# A minibinder against ferrous ion uptake protein A

The binder covered a surface where helices lie beside an exposed β-strand edge on its target, ferrous ion uptake protein A from the Terrabacteria group. All structures and binding effects described here came from computation rather than measurement.

Target sequence, possibly a single domain of the protein: MTLDQTKPGQTFLIRSIDDPAARLAAIRFGIAEGSRASCQTVLPGGPVVVRKGKQEMALGRSLAHRITVELVEG

Starting binder sequence: DFLKKLKPEFFVGGKVAAVVDVRGMSMEEKKDYTEFRKIDKNGNLIIATVMKDSLKKDHYIVQAEFYYPSGRIKAYSMDVSEEELEKMAQ

Structure prediction before any mutation:
Amino acid sequence: MTLDQTKPGQTFLIRSIDDPAARLAAIRFGIAEGSRASCQTVLPGGPVVVRKGKQEMALGRSLAHRITVELVEG
Amino acid sequence: DFLKKLKPEFFVGGKVAAVVDVRGMSMEEKKDYTEFRKIDKNGNLIIATVMKDSLKKDHYIVQAEFYYPSGRIKAYSMDVSEEELEKMAQ
Repeated sequence: MTLDQTKPGQTFLIRSIDDPAARLAAIRFGIAEGSRASCQTVLPGGPVVVRKGKQEMALGRSLAHRITVELVEG
Repeated sequence: DFLKKLKPEFFVGGKVAAVVDVRGMSMEEKKDYTEFRKIDKNGNLIIATVMKDSLKKDHYIVQAEFYYPSGRIKAYSMDVSEEELEKMAQ
């Protein structure tokens, strides 16, 4: 599934980030393939907010769609 | 320069991208993106990044990162069309 398909409260592993723009955001966010993060908020008509520790990243839906994730909450 | 006209903007519940005013910031051009950096009066490191979107023609990825002395990091990243970006910059 892609990051834009996650819902608030879900935790996930980053499976792949092939797009250069999404990779740049991931590096700055401190995540890479195999990293664990959670969906904090999905703004209506707006970005997906991802959290990892002290880091919050609001990703536009187009960018979020470029990141493949695997849910780990069960 | 078009990128130097971007303004800082934060939103709650909206769809407006974060816009950072890059006038007076240090600029560094890299292979695939342009980065602007400054440290504000409160010690916050602010980084703005702009690159062309490889998947959508005439679109840009704009990103703003805010590093706080507390160790918190907030970042905003989204895809915008060249037209939308020009409207923001005037």

Initially, binder residues Ile73, Ala75 and Ser77 paired with the target backbone from Lys54 to Gly60, while nearby strands and loops faced the helices. Each variant was made by mutating the running best binder and was compared with it.

## The helical face and positions outside the interface

With Lys57 to Pro and Ile61 to Phe, the binder was predicted to hold the target more firmly. On a binder strand, Ile61 had rested against target Ala21 and Leu63; the larger Phe kept both and reached Arg66. Binder Thr49 and Gln63 gained hydrogen bonds to target Arg28 and the Ala25 backbone, respectively, and binder Ser77 met target Phe29, although binder Met51 left Ala21. Loop position 57 made no lasting contact in either form. Fuller packing by the ring was a plausible cause, but neither mutation was tested alone. Both were carried forward.

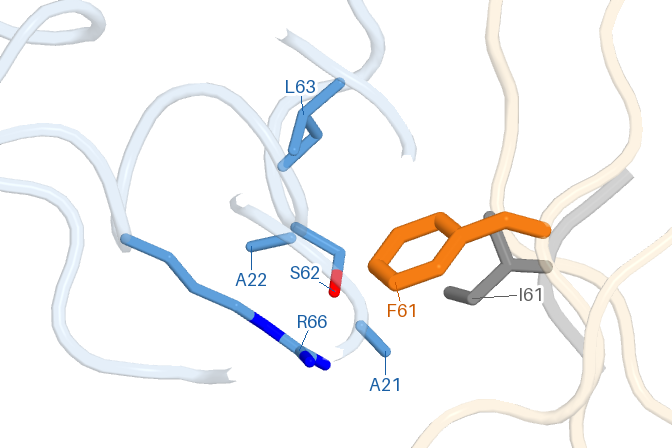
Ile61 to Phe, with the old side chain gray, the new one orange, and target Ala21, Ala22, Ser62, Leu63 and Arg66 blue. Throughout, dashed lines are the polar contacts of just the one model drawn; the text counts only contacts that most of the models share.

The Glu65 to Gln variant showed improved binding in the model. The strand's glutamate had formed a salt bridge with target Arg28 and lain against Phe29. Glutamine stayed against Phe29 and hydrogen-bonded to the target's Arg28 backbone and Gln55, while binder Tyr33 engaged Arg28 and binder Phe10 met target Ala58. An amide can donate hydrogen bonds as well as accept them, which may have suited this site better than a charge. Gln65 was kept.

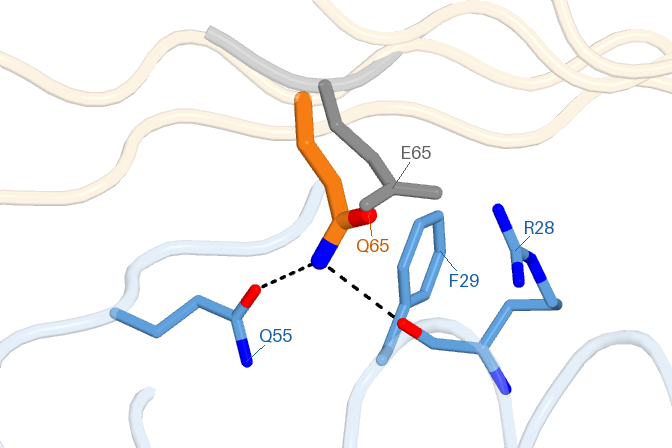
Glu65 to Gln beside target Arg28, Phe29 and Gln55.

Per the model, binding after Thr34 to Ile moved neither up nor down appreciably. Neither side chain at this strand position engaged the target steadily. Elsewhere, binder Ser54 gained a hydrogen bond to the target's Ala21 backbone, and binder Phe10 left target Ala58. Thr34 was retained.

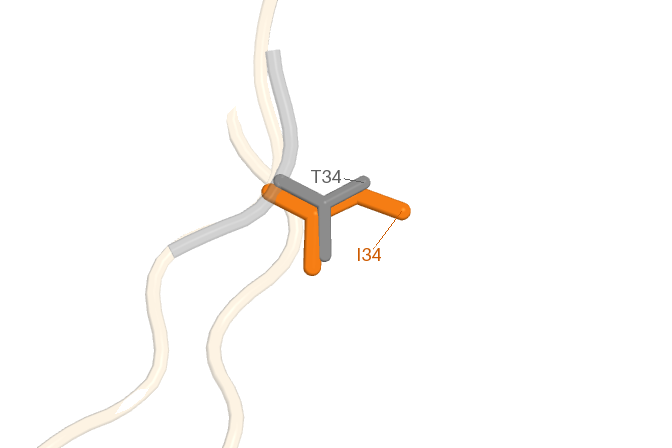
Thr34 to Ile, with no target residue near enough to draw.

For the Pro8 to Val variant, predicted binding improved greatly. Neither residue had a persistent target contact, but binder Val12 now packed against target Leu43 and binder Tyr76 replaced Phe10 against target Ala58. The bond from binder Ser54 to the Ala21 backbone also appeared, though it had brought no evident benefit in the preceding variant. Position 8 lay in the first strand, and valine suits strands much better than proline, so the effect may have come indirectly through the binder's sheet. This variant became the running best.

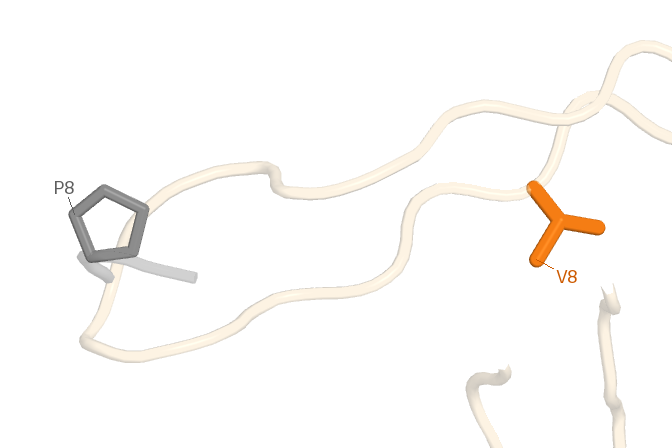
Pro8 to Val, with the old binder laid onto the new pose and no target residue near enough to draw.

With Gln65 to Met, the modelled binder held the target less firmly. Methionine preserved the packing against target Phe29 but lost the hydrogen bonds to the Arg28 backbone and Gln55. Together with the glutamate result, this suggested that the site rewarded a neutral hydrogen-bonding group. Gln65 stayed.

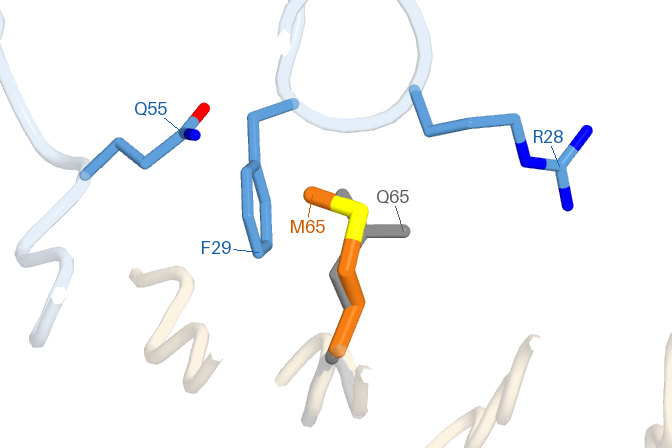
Gln65 to Met beside target Arg28, Phe29 and Gln55.

## The rim of the interface

The Lys52 to Met variant showed essentially unchanged computed binding. Both residues at this strand position only grazed target Ala21, so removing the charge apparently mattered little. The mutation was not kept.

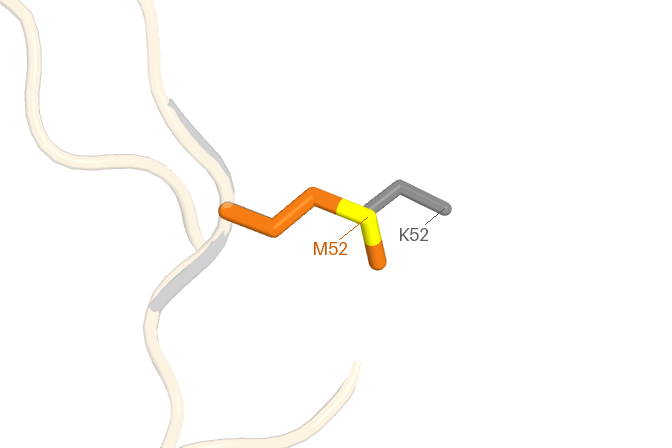
Lys52 to Met, with no target residue close enough to be shown.

In the model, Gly13 to Arg left binding about level with the running best. The loop glycine had scarcely reached target Leu43, whereas arginine lay against it. The added contact brought no clear advantage, and Gly13 remained.

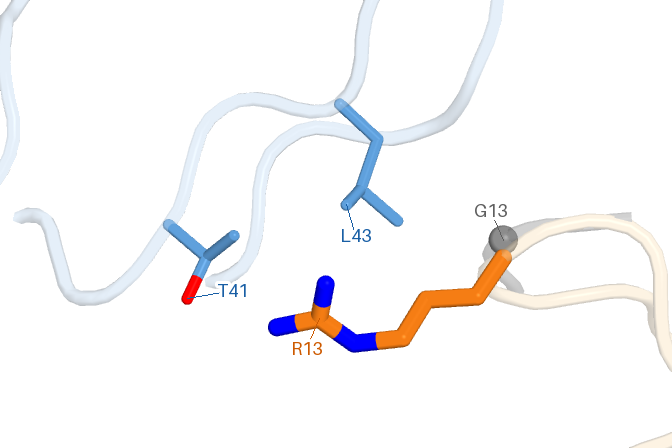
Gly13 to Arg near target Thr41 and Leu43.

For the Lys56 to Arg variant, binding was expected to persist much as before. The loop lysine had placed a positive charge near target Arg66. Arginine, also positive, only brushed target Ser62 and Arg66 and was not adopted.

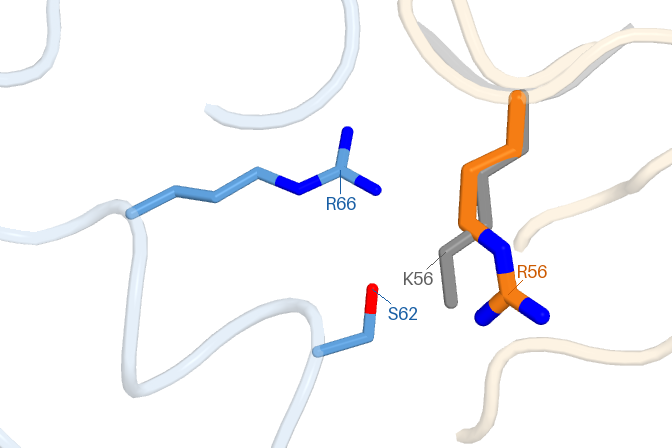
Lys56 to Arg near target Ser62 and Arg66.

With Arg72 to Asn, the binder was predicted to hold the target about as firmly. Although position 72 belonged to the pairing strand, both residues merely skimmed target Lys54. Binder Ala75 gained packing against target Gln55, without evident benefit. The running best stood.

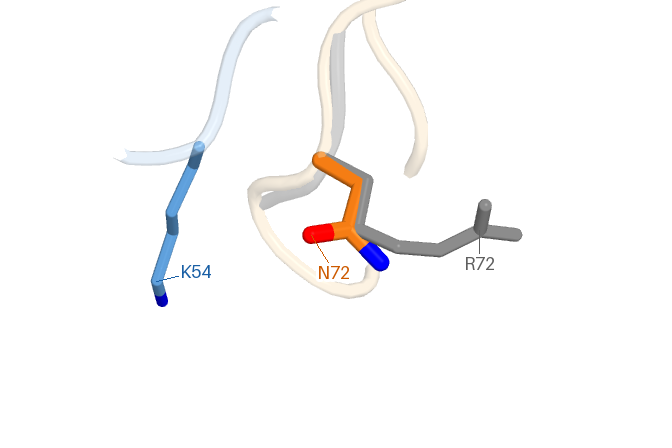
Arg72 to Asn near target Lys54.

The Gly13 to Phe variant showed little change in predicted binding. Where glycine had hardly met target Leu43, the ring covered both Thr41 and Leu43, but binder Val12 lost its own contact with Leu43. One hydrophobic contact may simply have replaced another. Glycine was again retained.

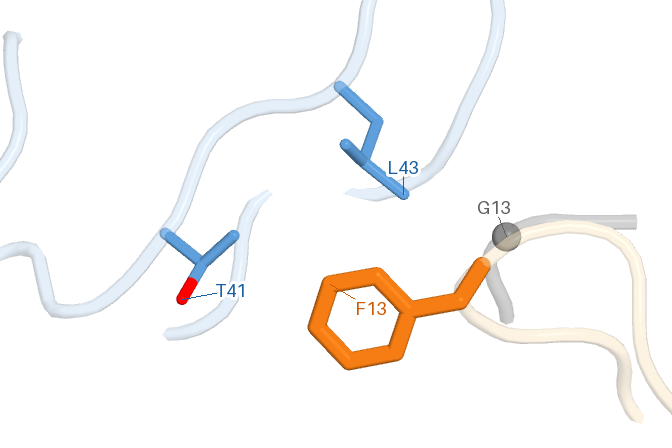
Gly13 to Phe near target Thr41 and Leu43.

## The binder's sheet and its pairing strand

Per the model, binding after Met51 to Val and Gly71 to Ile moved sharply downward. Met51 had reached from its strand to target Leu24 and Ala25; the shorter, branched valine met Ala21 and Leu24 instead. Hydrogen bonds from binder Ser54 to the target's Ala21 backbone and from binder Asp79 to target Ser62 disappeared. Position 71 stayed at the fringe of target Lys54. Either altered helix packing or strain from replacing glycine could have been responsible, and both mutations were discarded.

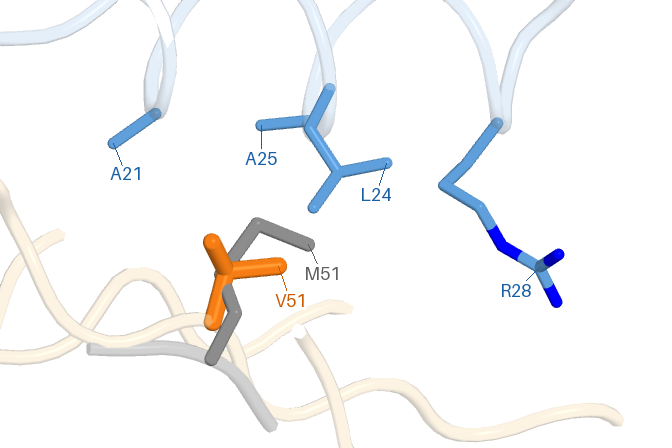
Met51 to Val beside target Ala21, Leu24, Ala25 and Arg28.

For the Ala75 to Pro variant, predicted binding deteriorated severely. Alanine had nestled against target Phe29 and Met57 while its backbone hydrogen-bonded to those of target Glu56 and Ala58. With proline, the binder could not be placed reliably on the target. Proline lacks a backbone amide hydrogen and distorts strands, so it probably disrupted the pairing. Ala75 stayed.

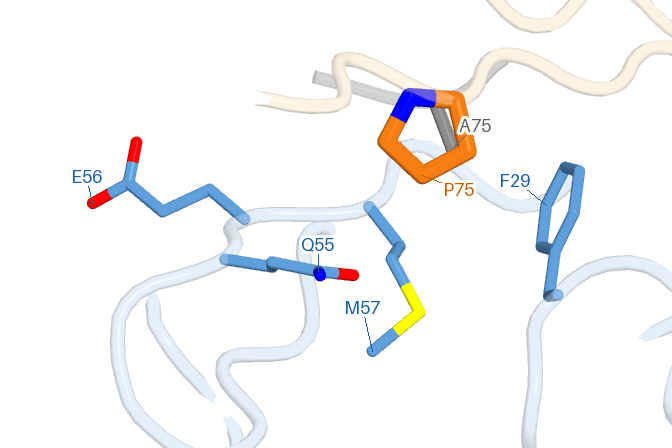
Ala75 to Pro with target Phe29, Gln55, Glu56 and Met57.

With Gly71 to Glu, the modelled binder held the target about as firmly as before. Glutamate turned a glancing contact with target Lys54 into a salt bridge, perhaps too exposed to water to add much. The mutation was not kept, but it indicated that position 71 did not strictly require glycine.

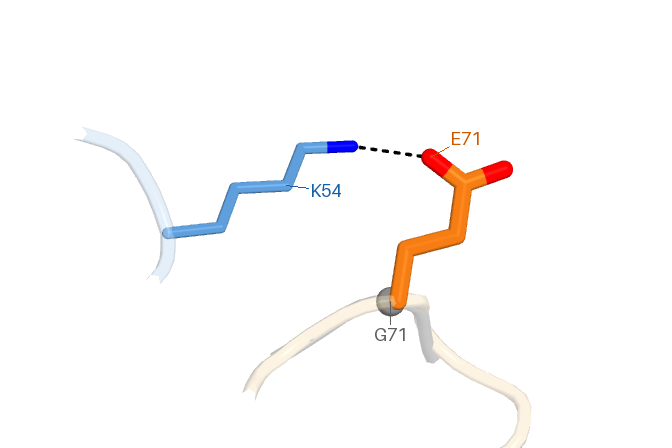
Gly71 to Glu beside target Lys54.

## Around the target's helical arginines

The Lys56 to Gln variant showed roughly unchanged binding in the model. Glutamine removed the like charge near target Arg66 and made only slight contact with it and Ser62, while binder Asp79 lost its hydrogen bond to Ser62. The repulsion may have been weak, or its relief offset by that loss. Lys56 remained.

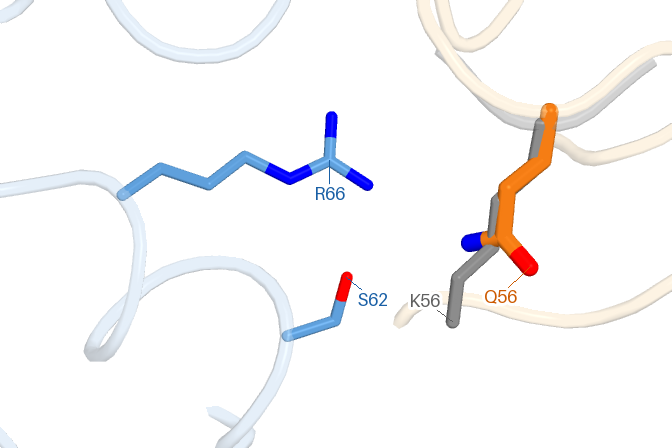
Lys56 to Gln near target Ser62 and Arg66.

Computed binding after Phe61 to Trp and Gly71 to Pro fell far below that of the running best. On the target, tryptophan kept Ala21, Leu63 and Arg66 and added Ala22 and Ser62, but gave up Ala25. Pro71 made fuller contact with target Lys54 than glycine had. Binder Lys74 gained a salt bridge to target Glu56, and binder Ser77 a hydrogen bond to the target's Gly60 backbone, yet binder Asp79 lost its bonds to Ser62 and Arg66. An oversized ring or a proline in the pairing strand might explain the decline; their effects could not be separated. Neither was carried forward.

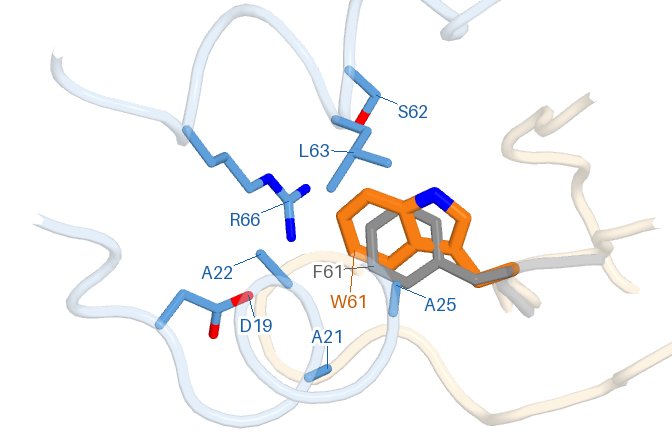
Phe61 to Trp among target Asp19, Ala21, Ala22, Ala25, Ser62, Leu63 and Arg66.

For the Tyr33 to Asn variant, binding was predicted to deteriorate. The loop tyrosine had lain across target Leu24 and Arg28 and hydrogen-bonded to the arginine, whereas asparagine, probably too short, made no stable contact. New packing of binder Val12 on target Pro47 and binder Asp32 on target Leu24 evidently did not compensate. Tyr33 was retained.

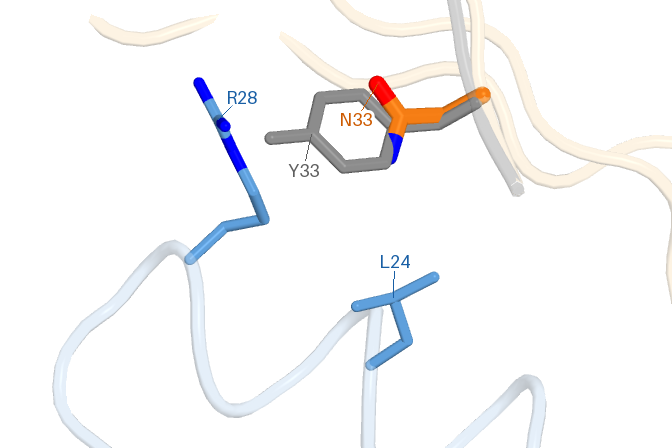
Tyr33 to Asn near target Leu24 and Arg28.

## The interface as a whole

The best design carried Pro8 to Val, Lys57 to Pro, Ile61 to Phe and Glu65 to Gln. It was predicted to bind far better than the starting design, and its interface was modelled with confidence.

Final binder sequence: DFLKKLKVEFFVGGKVAAVVDVRGMSMEEKKDYTEFRKIDKNGNLIIATVMKDSLKPDHYFVQAQFYYPSGRIKAYSMDVSEEELEKMAQ

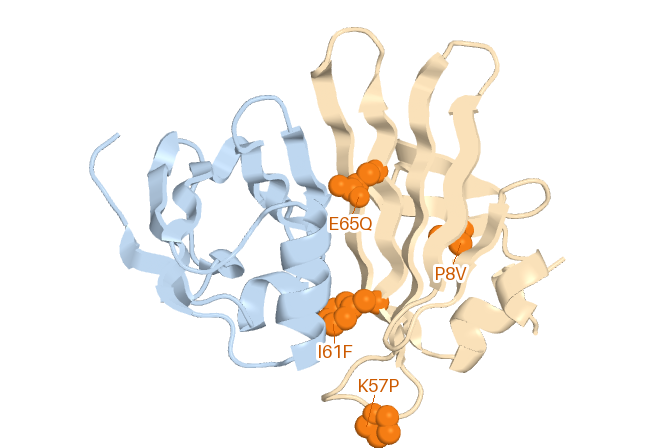
The final complex, with the target pale blue, the binder pale orange and side chains that differ from the start as orange spheres.

The predictions favored a regular binder strand, through Ile73, Ala75 and Ser77, paired with the target's strand edge. Against the helices, they favored a neutral amide at binder position 65 and a hydrogen-bonding aromatic side chain at 33, which joined binder Glu35 and Thr49 around target Arg28. Hydrophobic Phe61 and Met51 also belonged to the preferred binder, although both positions were changed only alongside others. Binder Asp53 and Asp79 supplied negative charges beside target Arg66.

Away from direct contact, the predictions strongly preferred strand-forming valine to proline at binder position 8. They disfavored proline in the middle of the pairing strand, methionine at 65 and a short amide at 33, and offered little reward for extra packing or altered charge at the rim.